# Editing a minibinder against a hybrid sensory kinase

The target is an archaeal protein annotated as a hybrid sensory kinase in a two-component regulatory system with RcsB and YojN.

Target sequence: MLAGLDLNILLAEDNPINRKIALIALKKLGLKADTAENGQEVLVAMEEHHYDLVLMDIQMPEMDGIEATKNIRKRWSRGPKIIVITSIEAEMCRDLCYDAGADDYLNKPVKTDELGAAIERNMCDIGLHSAANAQALYV

Starting binder: MKTFEEVMLDILDEFAEQMKKGANKSVFKKLLKKLEKFKKSHKADSKTEREVLKSLKILIEEFVEDSPQ

Predicted structure:
Amino acid sequence: MLAGLDLNILLAEDNPINRKIALIALKKLGLKADTAENGQEVLVAMEEHHYDLVLMDIQMPEMDGIEATKNIRKRWSRGPKIIVITSIEAEMCRDLCYDAGADDYLNKPVKTDELGAAIERNMCDIGLHSAANAQALYV
Amino acid sequence: MKTFEEVMLDILDEFAEQMKKGANKSVFKKLLKKLEKFKKSHKADSKTEREVLKSLKILIEEFVEDSPQ
Repeated sequence: MLAGLDLNILLAEDNPINRKIALIALKKLGLKADTAENGQEVLVAMEEHHYDLVLMDIQMPEMDGIEATKNIRKRWSRGPKIIVITSIEAEMCRDLCYDAGADDYLNKPVKTDELGAAIERNMCDIGLHSAANAQALYV
Repeated sequence: MKTFEEVMLDILDEFAEQMKKGANKSVFKKLLKKLEKFKKSHKADSKTEREVLKSLKILIEEFVEDSPQ
């Protein structure tokens, strides 16, 4: 369970309904996020704050999530983990997302447990594990 | 007449409020019925609207499954 982790999360989603849905799902996981409505806002937010994780929708106006991902990887050598969340068919855009530098990919609609699992597997690589995960290994 | 967005945001606002109160399963089942009733009466005209309806339904169903009776 991700509850109690002090993760700095940025949610990039232009649709206000989808944004609220994602924030509620994150809250169920014990997490919170700052928000951005397009790729440009993501870059501005990263200039102003540190983020461990970006949840990136690629279908956004002005600067899409693929371009934003490329810019993040160009500008920040130790940038956040980036999980792409999109309704586009995986076979159509998966390679483009990974080639841009994304760490993971989820298709909408995303169940809360699927979101939690993706966050957990990506956050384990930063060298800190939640106490809940360590306890599960001993049982 | 409420727009698609207004109805979705109304349901989400009620959902967030009931979640904060620790509401039981029956409250979330009522919300799910409200969403399904709207879905039947509203012709979802775009891919975005259909996506939103699916996402919101799944979110509410998760709370129904996880809530105490």

All structures here, and all verdicts on whether an edit helps, harms or maintains binding, are computed rather than measured.

1. What does E51S/S55F, in the binder's third helix, do to the starting design? It makes a far poorer predicted binder and is dropped. Glu51 hydrogen-bonds to the target's Asn18 and Ser87 and forms a salt bridge with its Lys108, whereas the shorter serine holds no lasting contact. Ser55 rests on target Ile21, and phenylalanine extends that to Pro109 and Val110. Lost polar bonds, crowding by the ring or both could be responsible.

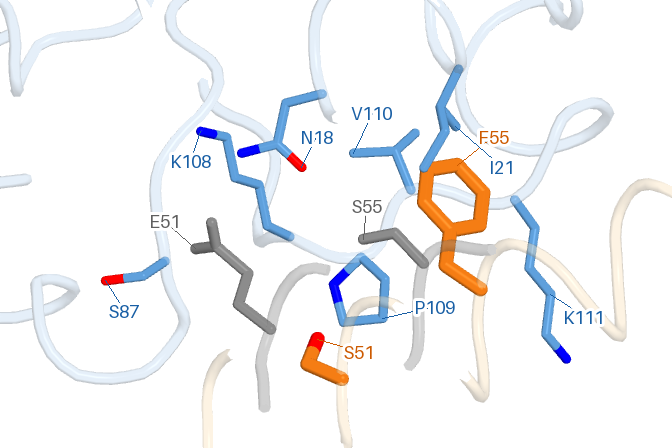
E51S/S55F near target Asn18, Ile21, Ser87, Lys108 and Pro109, with old side chains in gray, new ones in orange and target residues in blue. Dashes in these pictures mark polar contacts in a single prediction; the discussion ignores those that don't recur across predictions.

2. How does L59V, further along that helix, fare? The result is a poorer predicted binder, so leucine stays. Leu59 covers a nonpolar patch formed by the target's Ile21, Ile24 and Ala25, while valine, one carbon smaller, reaches only Ile21. Binder Phe4 also leaves target Ile17, and Glu51 loses its bond to Asn18. Valine is probably too short to fill the patch.

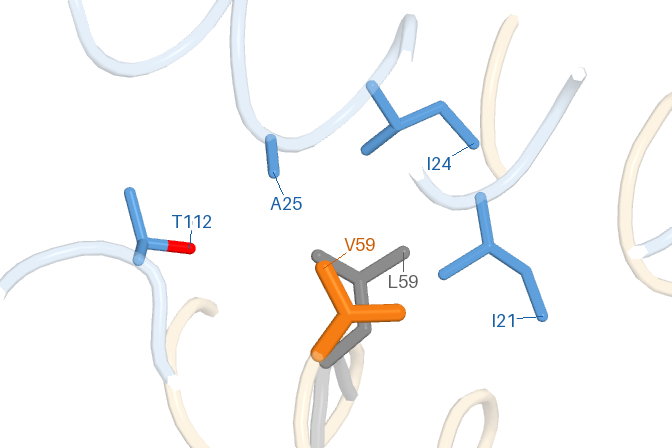
L59V beside target Ile21, Ile24 and Ala25.

3. What happens with I58V, one position earlier? This variant is about as good a predicted binder as the starting design, which is retained. Ile58 lies against the target's Pro109 and Lys111, and valine touches both as well. The extra carbon of isoleucine appears to add little against this loop.

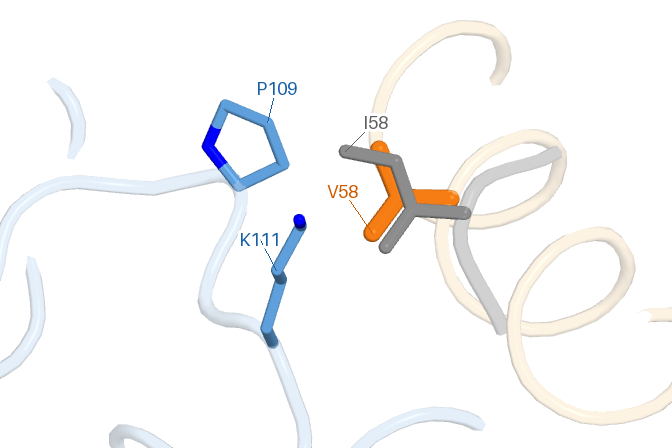
I58V beside target Pro109 and Lys111.

4. What is the effect of M19L in the binder's first helix? It gives neither a better nor a poorer predicted binder, and is not adopted. Met19 leans on the target's Ile24 and Lys27, but the shorter, branched leucine only grazes Ile24. The binder's Phe4 contact with Ile17 and its Glu51 bond to Asn18 also lapse. None of these interactions seems decisive.

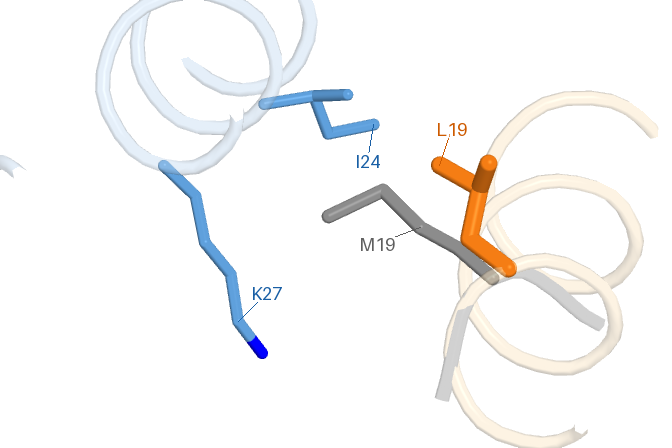
M19L beside target Ile24 and Lys27.

5. How does E5I/F63W, with an edit in each of these helices, compare? The pair yields a poorer predicted binder and is set aside. Binder position 5 touches target Ile17 as either glutamate or isoleucine. Phe63 lies across the target's Ile24 and Lys28, while tryptophan keeps only Lys28. The larger ring may fit badly against Ile24, though its effect cannot be separated from that of E5I.

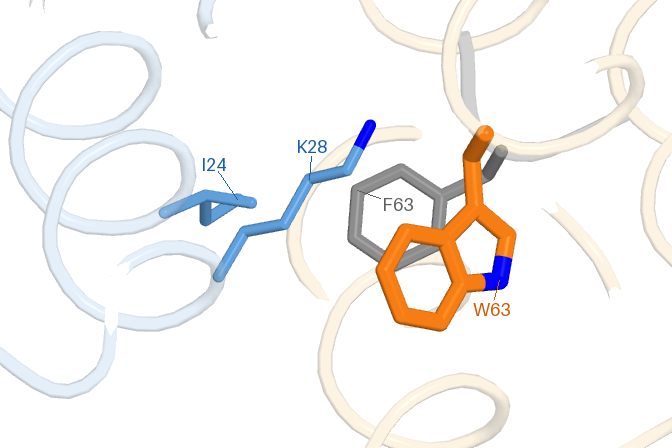
F63W beside target Ile24 and Lys28.

6. What comes of A16M in the first helix? A poorer predicted binder results, and alanine is kept. Binder Ala16 just brushes target Ile24, and methionine makes fuller contact with it. The contacts alone do not explain the decline. Space may be tight here, or holding a long, flexible side chain in place may cost more than it returns.

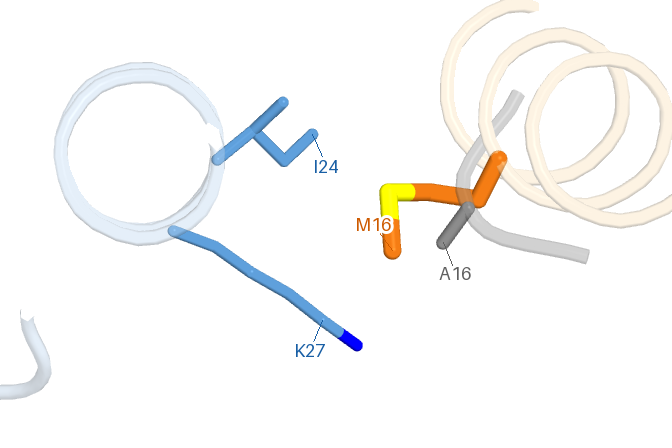
A16M beside target Ile24 and Lys27.

7. And D13L, one helical turn earlier? The design becomes a far poorer predicted binder, so the edit is discarded. Binder Asp13 forms a salt bridge with the target's Lys20. With leucine, no reliable bound arrangement is predicted, leaving no new contacts to examine. Since leucine cannot pair with a positive charge, the bridge is probably an important anchor.

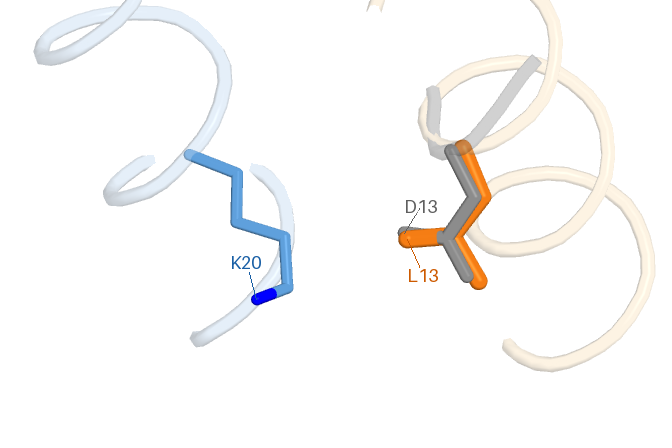
D13L beside target Lys20.

8. Where does K54A/L59I, in the third helix, leave the design? It is an equally good predicted binder, more or less, and neither edit is carried forward. Binder position 54 skims target Pro109 as either lysine or alanine. Ile59 keeps leucine's contacts with the target's Ile21, Ile24 and Ala25, although binder Phe4 slips off Ile17. Together with round 2, this suggests that covering the patch matters more than where the side chain branches.

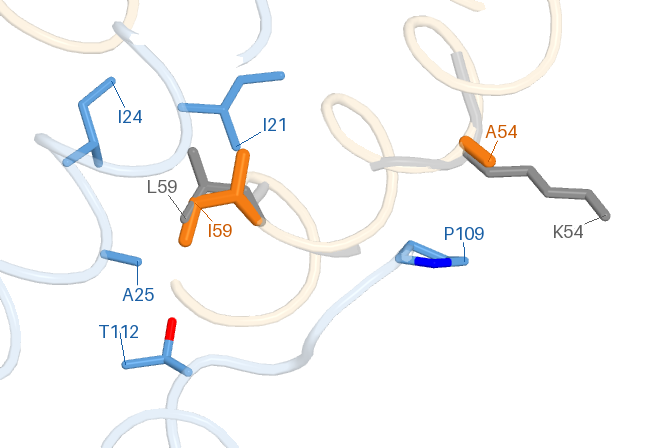
K54A/L59I near target Ile21, Ile24, Ala25 and Pro109.

9. What follows from L56Y in the same helix? Tyrosine makes this a far poorer predicted binder, and leucine remains. Binder Leu56 sits against target Ile21, which tyrosine hardly reaches despite its size. Binder Glu51 also loses its hydrogen bond to Asn18. A rigid ring with a polar tip probably cannot settle into the space that leucine occupies.

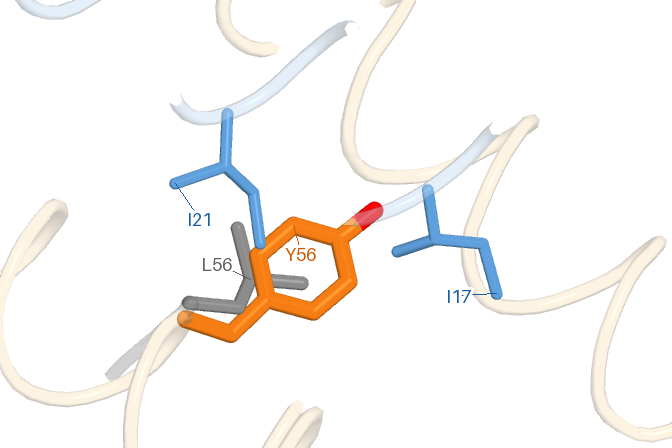
L56Y beside target Ile17 and Ile21.

10. How does the charge reversal K20D, in the binder's first helix, turn out? It produces a better predicted binder, which becomes the best design so far. The binder's Lys20 has no persistent contact with the target, whereas Asp20 forms a salt bridge with target Lys27. The gain plausibly comes from placing a negative charge where a positive one faced a lysine-rich helix.

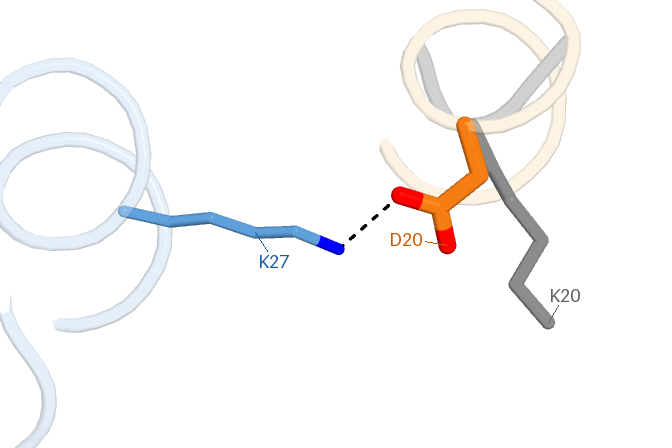
K20D beside target Lys27.

11. What does E5M/E62T do to the design that now carries Asp20? It turns it into a far poorer predicted binder and is rejected. Binder Glu62 lies against the target's Lys111 and hydrogen-bonds to Thr112, including its backbone. Threonine gives these up and touches Lys28 instead. Met5 adds target Pro16 to the existing Ile17 contact, while binder Phe4 loses Ile17 and Met19 shifts from Lys28 to Ile24. Losing the Thr112 bonds is a likely cause, but E5M may contribute.

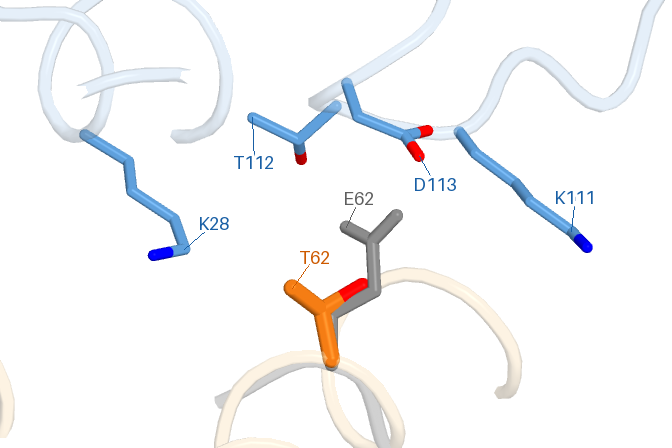
E62T near target Lys28, Lys111, Thr112 and Asp113.

12. Does K43P, in a binder loop, make a difference? The variant is a comparable predicted binder to the best design so far, and is not taken up. Neither lysine nor proline has a sustained contact with the target. Proline restricts the backbone, but this loop, away from the interface, seems to accommodate it.

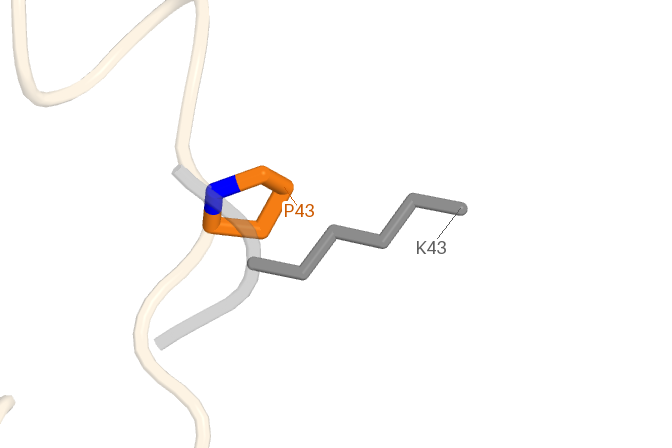
K43P, with no target residue close enough to be drawn.

13. What is the outcome of S55N in the third helix? Asparagine gives a poorer predicted binder, so serine stays. In the best design so far, Ser55 only grazes the target's Ile21 and Pro109. Asn55 presses on Pro109 and hydrogen-bonds to Asn18, but binder Glu51 loses its bond to Ser87, and Met19 moves from Lys28 to Ile24. The larger side chain may nudge the helix out of position. A preference for something small would also fit round 1.

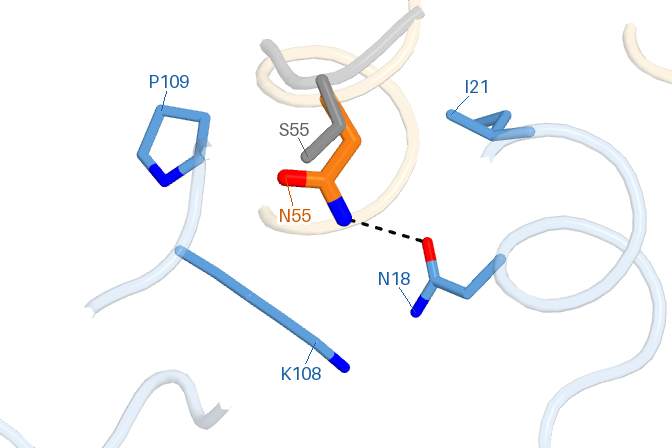
S55N near target Asn18, Ile21, Lys108 and Pro109.

14. How about V52L, one turn earlier? This is a better predicted binder and takes over as the best design so far. Binder Val52 touches only target Ile17, while leucine also reaches Asn15 and Asn18. Binder Leu9 picks up Pro16 as well. The added packing likely outweighs the loss of Glu51's hydrogen bond to Ser87. That bond also disappears in round 13, so its loss alone need not mean a decline.

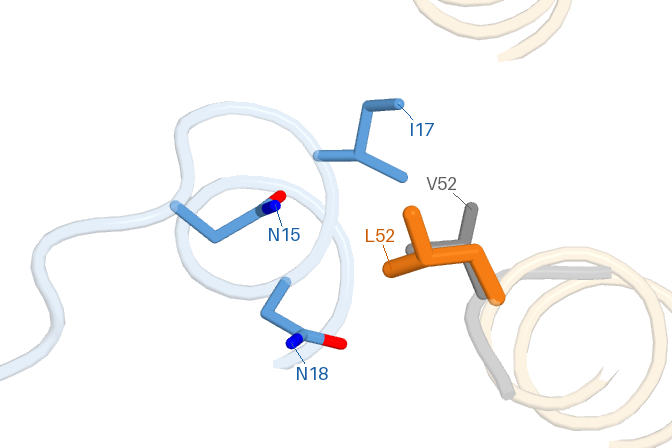
V52L beside target Asn15, Ile17 and Asn18.

15. What does I58V do now that Asp20 and Leu52 are present? It leaves the design about as good a predicted binder as before, and Ile58 is retained. Both side chains rest on target Pro109. With valine, binder Glu62 gains a hydrogen bond to the backbone of target Asp113, without evident benefit. As in round 3, either branched residue seems adequate.

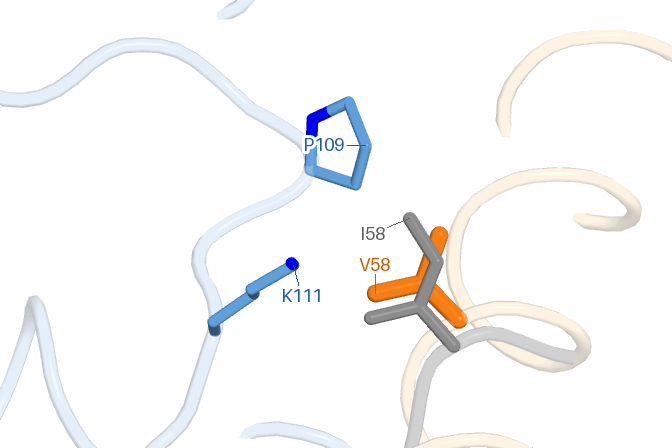
I58V near target Pro109 and Lys111.

16. How does L9N/L12Y, in the first helix, perform? Together the edits make a far poorer predicted binder, and both are abandoned. Binder Leu9 covers the target's Pro16 and Ile17, and Leu12 spans Ile17, Lys20 and Ile21. Asn9 instead hydrogen-bonds to target Lys20, while Tyr12 bonds to that lysine's backbone and lies against it and Ile24. Binder Phe4 and Glu5 also leave Ile17, and Met19 leaves Lys28. The new hydrogen bonds apparently cannot replace the nonpolar packing around Ile17, though neither edit can be blamed alone.

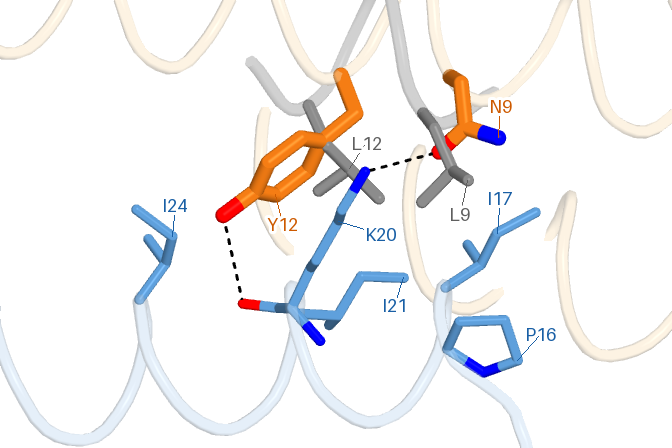
L9N/L12Y near target Pro16, Ile17, Lys20, Ile21 and Ile24.

17. What does M19Q/L52I, spanning the first and third helices, bring? A better predicted binder emerges, and both edits enter the best design so far. Binder Met19 rests on the target's Lys27 and Lys28. Glutamine keeps Lys27, and its amide hydrogen-bonds to the backbone of Ile24. Ile52 retains target Ile17 but gives up leucine's contacts with Asn15 and Asn18. Meanwhile, binder Leu56 settles onto Ile21 and Phe63 onto Ile24. The new bond or a better seating of the third helix could explain the gain, so the credit belongs to the pair.

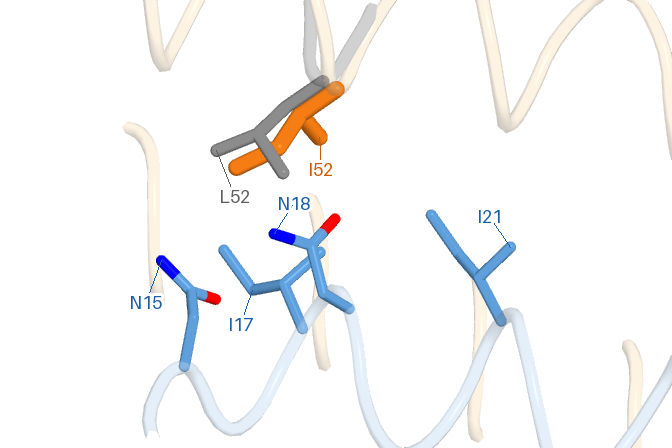
L52I near target Asn15, Ile17, Asn18 and Ile21.

18. What is the result of F63E in the third helix? The variant is a poorer predicted binder, and phenylalanine stays. Binder Phe63 covers the target's Ile24 and Lys28. Glu63 forms a salt bridge with Lys28 but leaves Ile24. Binder Glu62 also pairs with Lys28, and Ile58 gains Lys111. However, Ala16 and Gln19 lose their hold on Ile24, and Leu9 leaves target Lys20. As with tryptophan in round 5, uncovering Ile24 may be the problem, and the added charge pairs do not make up for it.

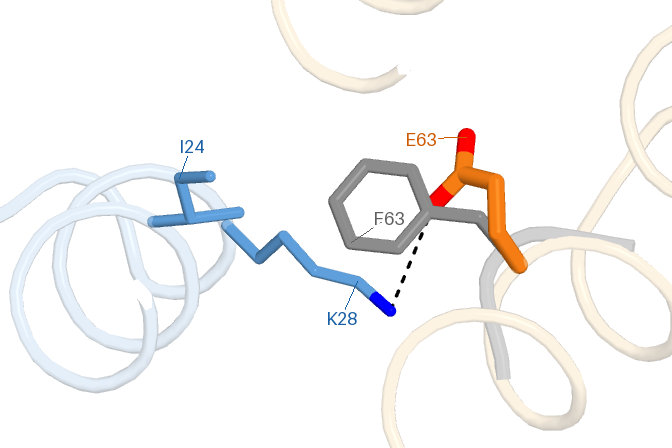
F63E beside target Ile24 and Lys28.

The best design overall comes from round 17 and differs from the start by M19Q/K20D/V52I. It is a far better predicted binder than the starting design, and its interface is modelled with confidence.

Final binder: MKTFEEVMLDILDEFAEQQDKGANKSVFKKLLKKLEKFKKSHKADSKTEREILKSLKILIEEFVEDSPQ

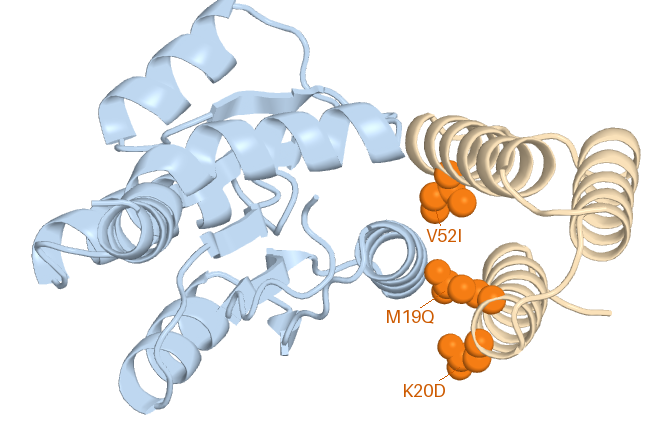
The final complex, with the target in pale blue, the binder in pale orange and the side chains that differ from the start as orange spheres.

The predictions favor a binder whose first and third helices closely cover the target's Ile17, Ile21, Ile24 and Ala25. Leucines at binder positions 9, 12 and 56 suit this strip, supported by Phe4, Met8 and Phe15. Position 59 does well with leucine and appears to accept isoleucine, while position 63 favors phenylalanine. At position 52, leucine improves on valine, and isoleucine works alongside Gln19.

Around this core, the predictions favor acidic residues facing the target's lysines: Asp13 with Lys20 and Asp20 with Lys27. Asp66 likewise pairs with Lys28, though no round tests it. Gln19 and Glu62 supply hydrogen bonds to the Ile24 backbone and to Thr112, but their importance is inferred only from paired edits. Positions 43 and 58, and probably 54, tolerate the replacements tried.

The predictions argue against enlarging Ala16 or Ser55, shortening position 59 to valine, placing tyrosine at 56 or removing the charge at 13. They also disfavor trading nonpolar cover of Ile17 or Ile24 for new hydrogen bonds or salt bridges.